User: What surface of the target does this nanobody cover?

Reply: The target is ThiS, a thiamine biosynthesis protein from Desulfosarcina, and the modelled site spans strands, a helix and nearby loops, mixing hydrophobic and acidic residues. Every structure and outcome here reflects a computer's prediction of the interface, not a laboratory measurement.

User: The target sequence is MVYLDDIAIAWQEGMTVADLLDDVAADYHYAVVKLDGRLVSRPHFASTPVTDGSRIVPLPMIAGG

The starting nanobody, numbered sequentially along its chain, is QVQLVESGGGLVQAGGSLRLSCAASGSFPSIFIWGWYRQAPGKQRDFLAVITSRGRTNYADSVKGRFTISRDNAKNTAYLQMNSLKVEDTAVYYCAALVDLATFEKYWGQGTQVTVSS

Folding the sequences together gives this model.
């Protein structure tokens, strides 16, 4: 499972941050997410795997953006 | 400022079916994830099912194959089709809607009673 706080989403081998965001937030565009406490920026979403048991938090736009 | 209203609860014989609905109203940009939960007397609230914006689902083992979550994005409504009901399914059923992924702000319905008689 991949966790958005206490909400469990089905995990699949090979799932990326891009895949997850497309699934849960199709109409939104986030610039940064926090994956297990690490920051991942949008250019890296498609190349960043989500592991089974990962916790992900999309972050709102940072000031100066 | 989302308000959720459940409907479809009631009394049903074991082996029967019910369809719960949860309609969202108010001012909100999108509902990312719908969830259904239940709480039996003297027990903690239990997870039952979630569905994402694109329809990916996850179910508790106790209801897999019997319960089906669905959503109608045009109506801002989620459904829980409950088949093959058992006496142990008796509980207050709650819907939840996640409207902000950064804060995990969830809105809860008031609950609807489902009673399964033998």
């Amino acid at each position: 499972m991949v966790y958005l706080d206490d909400i469990a989403i089905a995990w699949q081998e090979g799932m990326t941050v891009a895949d997850l965001l497309d699934d849960v937030a199709a109409d939104y565009h986030y610039a940064v997410v926090k994956l297990d406490g690490r920051l991942v920026s949008r250019p890296h979403f498609a190349s960043t795997p989500v592991t089974d048991g990962s916790r992900i938090v999309p972050l709102p736009m940072i000031a100066g953006g | 400022q989302v308000q959720l209203v459940e409907s479809g609860g009631g009394l049903v014989q074991a082996g029967g079916s019910l369809r719960l609905s949860c309609a969202a109203s108010g001012s909100f940009p999108s509902i990312f994830i719908w969830g259904w939960y239940r709480q039996a007397p003297g027990k903690q609230r239990d997870f039952l099912a979630v569905i994402t914006s694109r329809g990916r689902t996850n179910y508790a083992d106790s209801v897999k194959g019997r319960f089906t979550i669905s959503r109608d994005n045009a109506k801002n409504t989620a459904y829980l089709q409950m088949n093959s009901l058992k006496v142990e399914d008796t509980a207050v059923y709650y819907c939840a809607a996640l409207v902000d992924l950064a804060t995990f702000e969830k809105y809860w319905g008031q609950g609807t009673q489902v009673t399964v008689s033998s």

It is our first reference and has no reliable pose, so its contacts are unknown. Which way does binding move with E105H in CDR3?

Reply: Predicted binding stays flat. Removing this negative charge leaves the pose unresolved.

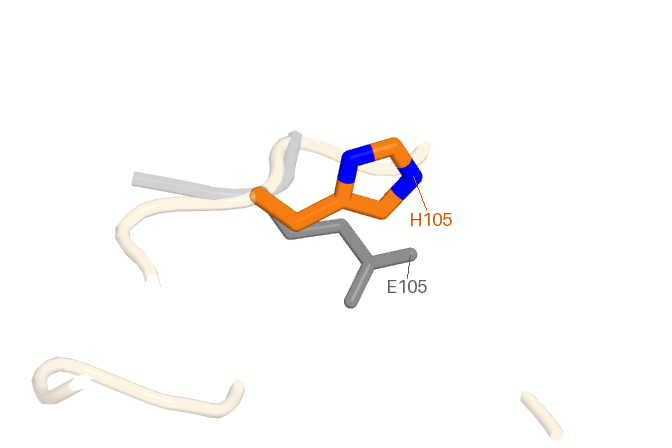
E105H, with no target residue close enough to draw; close-ups show old side chains gray, new ones orange and target residues blue. The close-ups each come from a single predicted structure, whose polar contacts are dashed; the description keeps to bonds found in a majority of the models.

User: Claim: F32L in CDR1 makes a better binder than the reference. Agree?

Reply: Disagree; it is predicted to be about equal. Leucine rests against target A25 and Y28, but the start remains the reference.

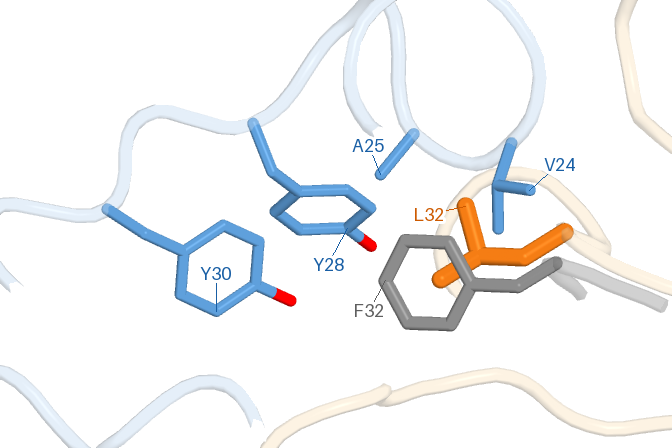
F32L with target V24, A25, Y28 and Y30.

User: Does S53E+N58D+A102W, spanning CDR2 and CDR3, gain affinity?

Reply: No, computed affinity falls, and no pose settles. Two added carboxylates might repel this acidic target, but no single mutation can be blamed.

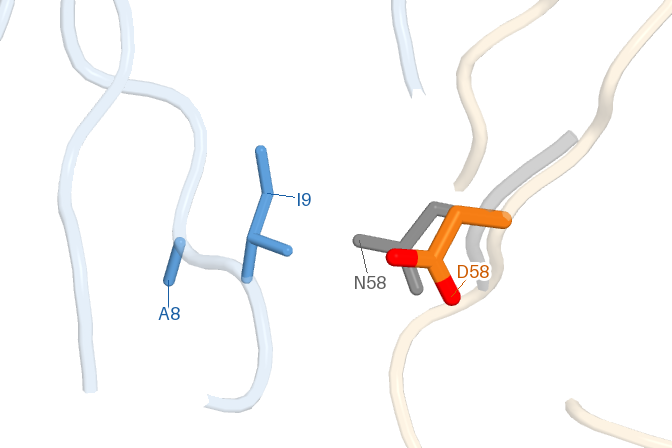
N58D with target A8 and I9, the old binder laid onto the new pose.

User: Does I33L+L98P+A102Q, in CDR1 and CDR3, favour binding?

Reply: It disfavours modelled binding. Proline could distort the base of CDR3, though that is a guess with three mutations and no dependable pose.

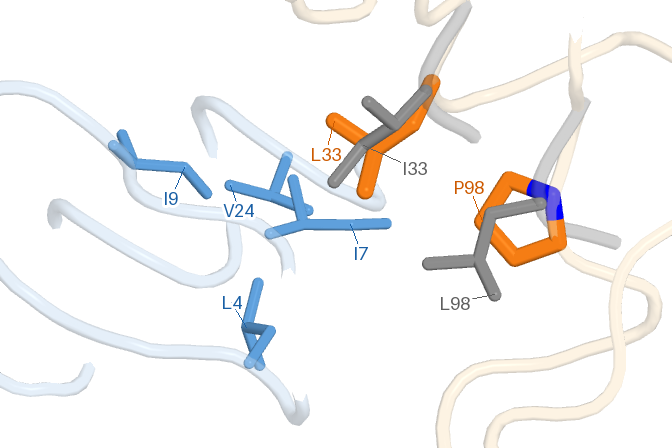
I33L+L98P with target L4, I7, I9 and V24.

User: How does R54Y in CDR2 stack up against the reference?

Reply: Behind it, in the prediction. The placement stays uncertain, but losing a positive charge may hurt against an acidic surface.

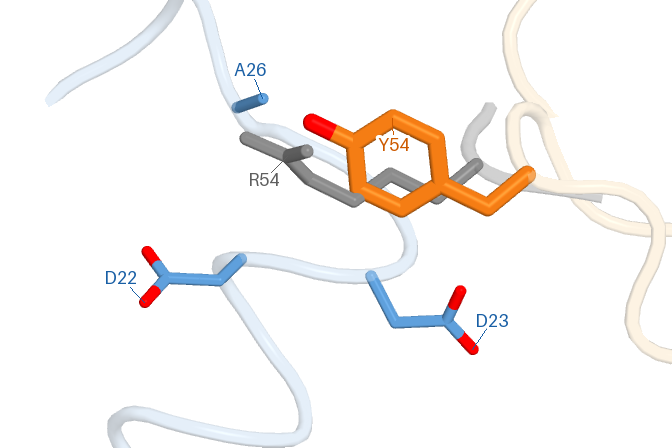
R54Y with target D22, D23 and A26.

User: Is binding gained or reduced with R54N?

Reply: Predicted binding is reduced, again without a clear pose. Aromatic and small polar replacements both fall short, suggesting that arginine's charge or reach matters.

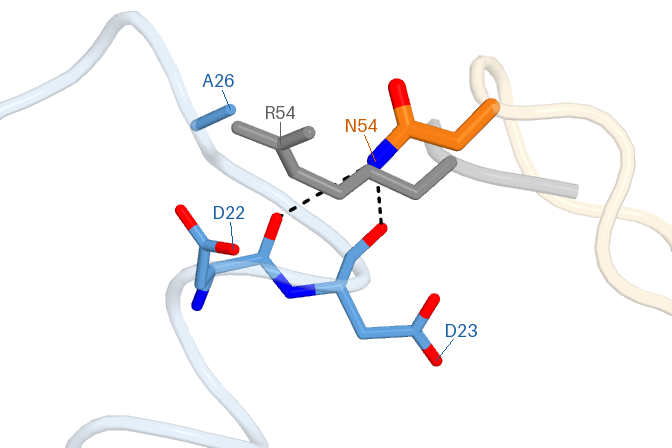
R54N with target D22, D23 and A26.

User: Where does S53A in CDR2 take binding?

Reply: Nowhere, as modelled. A53 forms a backbone-to-backbone hydrogen bond with target D23, which needs no serine hydroxyl.

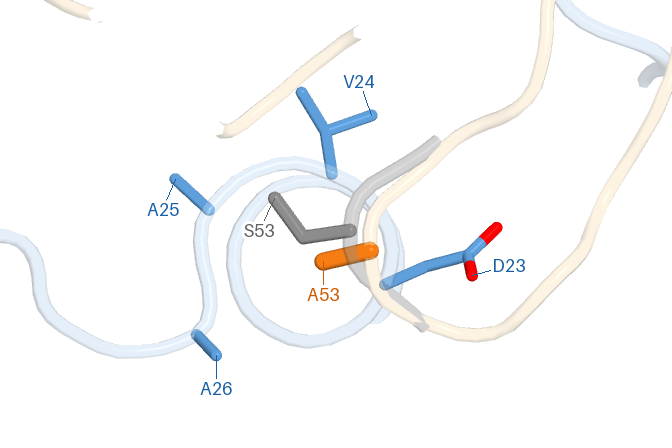
S53A with target D23, V24, A25 and A26.

User: Claim: L101F in CDR3 beats the reference. Agree?

Reply: Disagree; expected binding is about the same. The aromatic ring brings no trustworthy pose, so we still have the starting design.

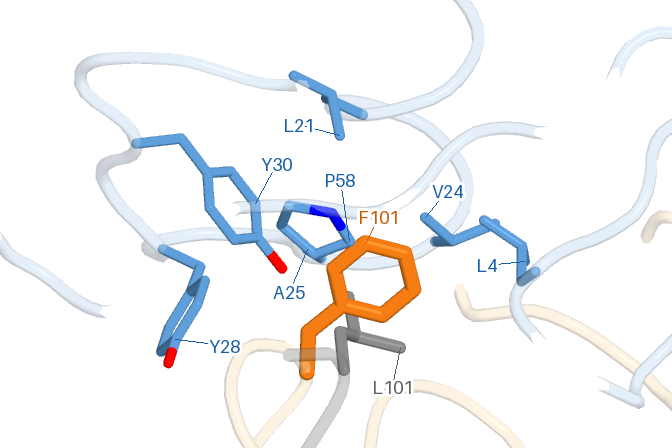
L101F with target L4, L21, V24, A25, Y28, Y30 and P58.

User: Does N58S in CDR2 raise affinity?

Reply: Yes, predicted affinity improves, and this becomes the reference. S58 lies against target M1, I9 and A10 and hydrogen-bonds to the A10 backbone. A shorter side chain may let the binder sit closer.

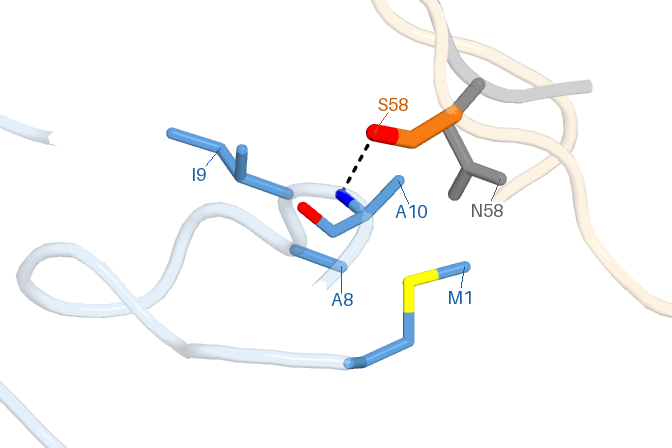
N58S with target M1, A8, I9 and A10.

User: The next step is D100E+F104W+K106S in CDR3. D100 has no steady contact, F104 touches target L4, D5, Y30 and P58, and K106 forms a salt bridge with target D6. Does this favour binding?

Reply: It favours computed binding and is carried forward. E100 and W104 both touch and hydrogen-bond to target Y30, and W104 also contacts L4, L20, L21, V24, V57 and P58. S106 hydrogen-bonds to target D5 and D6 and rests against I7. Elsewhere, binder I33 and V50 meet target I9, F47 shifts from target A8 to M1, and the contacts of I33 with target I7 and R56 with target Q12 disappear. The larger ring plausibly fills a hydrophobic hollow, but the three mutations share the credit.

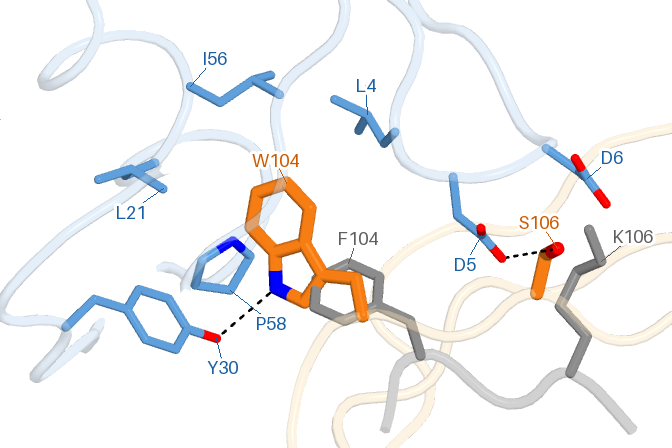
F104W+K106S with target L4, D5, D6, L21, Y30, I56 and P58.

User: S106 sits against target D5, D6 and I7, hydrogen-bonding to both aspartates. How does S106N compare with the reference?

Reply: Far behind it in predicted binding, and the pose is no longer reliable. Asparagine's amide probably cannot match serine's close hydrogen bonds, nor reach D6 as the flexible lysine can.

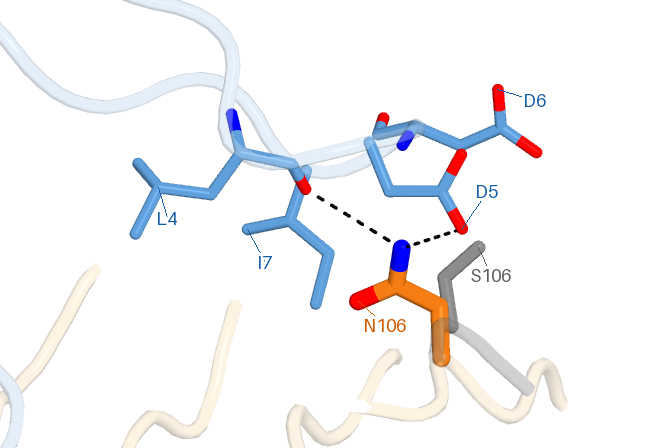
S106N with target L4, D5, D6 and I7.

User: F32 now touches target V24 and A25. Is binding gained or reduced with F32L on this reference?

Reply: Gained, by the prediction, so it is kept. Leucine touches the same pair, while binder W104 picks up target I56 and W108 loses target D6. The smaller side chain may let the interface settle, a benefit that seems to depend on the mutations made since the start.

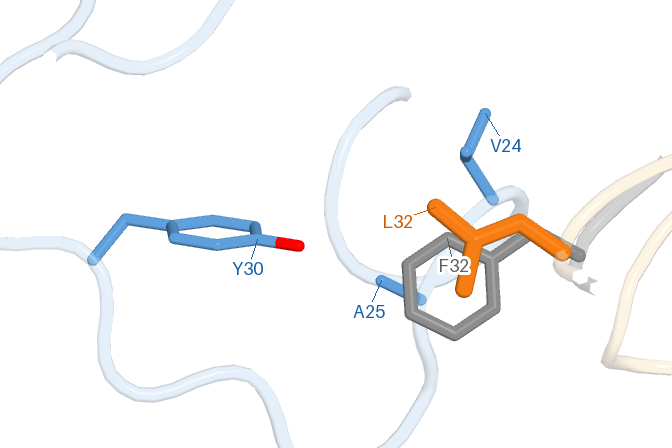
F32L with target V24, A25 and Y30.

User: A102 in CDR3 touches target P60. Which way does binding go with A102D?

Reply: Modelled binding holds steady, and the reference stays. Aspartate also touches P60, so this spot is probably exposed enough to tolerate a charge.

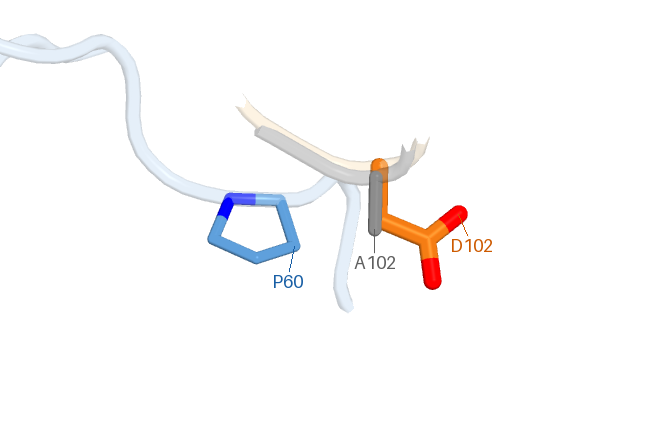
A102D with target P60.

User: L98 in CDR3 leans on target L4. Claim: L98G binds better than the reference. Agree?

Reply: Disagree; it is predicted to bind far worse, with no dependable pose. Glycine removes the hydrophobic side chain and may also loosen the loop carrying W104.

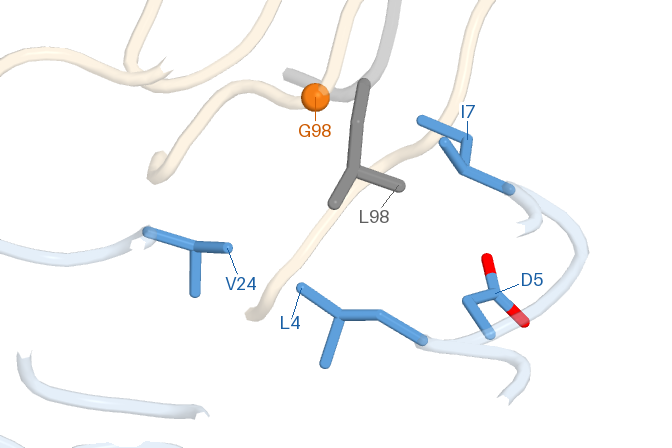
L98G with target L4, D5, I7 and V24.

User: I33 in CDR1 now contacts target V24. Does I33V increase affinity?

Reply: Yes, expected affinity rises, making this the reference. Valine touches target I9 as well as V24, and binder W108 regains target D6. One carbon fewer may allow a snugger fit between strand and helix.

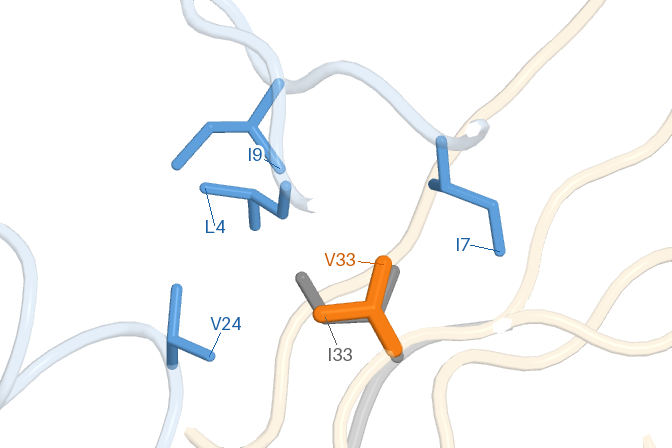
I33V with target L4, I7, I9 and V24.

User: S58 now only grazes target A10. Does S58G favour or disfavour binding?

Reply: Neither, in the model, so serine stays. Glycine also just brushes A10, and binder Y37 gains a hydrogen bond to the backbone of target A8. Smallness may matter more here than the hydroxyl.

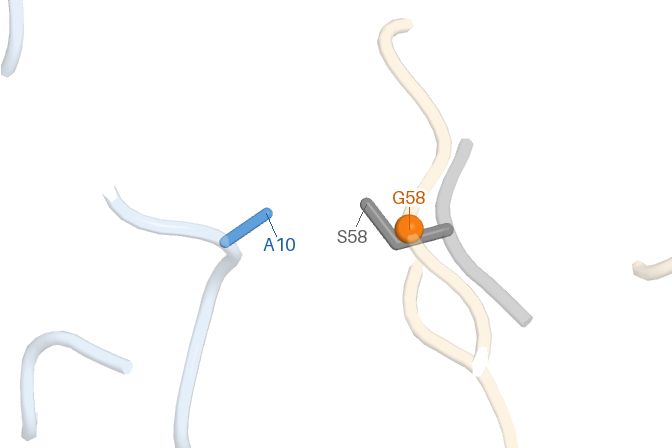
S58G with target A10.

User: Which design is best overall?

Reply: The one carrying F32L+I33V+N58S+D100E+F104W+K106S. Its predicted binding is far better than the start's, with moderate confidence in the interface.

Its sequence is QVQLVESGGGLVQAGGSLRLSCAASGSFPSILVWGWYRQAPGKQRDFLAVITSRGRTSYADSVKGRFTISRDNAKNTAYLQMNSLKVEDTAVYYCAALVELATWESYWGQGTQVTVSS

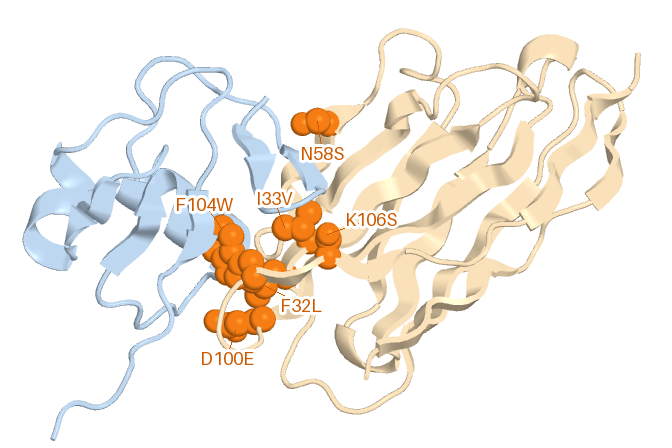
The final complex, target pale blue and binder pale orange, with side chains that differ from the start as orange spheres.

User: What does this target want from a binder?

Reply: The predictions favour a hydrophobic centre with polar edges. Binder W104 supplies a large aromatic ring to the patch around target L4, L21, V24 and P58, and joins E100 in hydrogen-bonding to target Y30. Beside it, they favour modest aliphatic side chains: L98 on target L4, L32 on V24 and A25, and V33 on I9 and V24.

At the acidic edges, binder S106 hydrogen-bonds to target D5 and D6, while R54 and R56 form salt bridges with target D22 and D23 respectively. Position 58 does well with a small residue, and 102 accepts alanine or aspartate. The predictions argue against glycine at 98, asparagine at 106, and trading R54 for tyrosine or asparagine.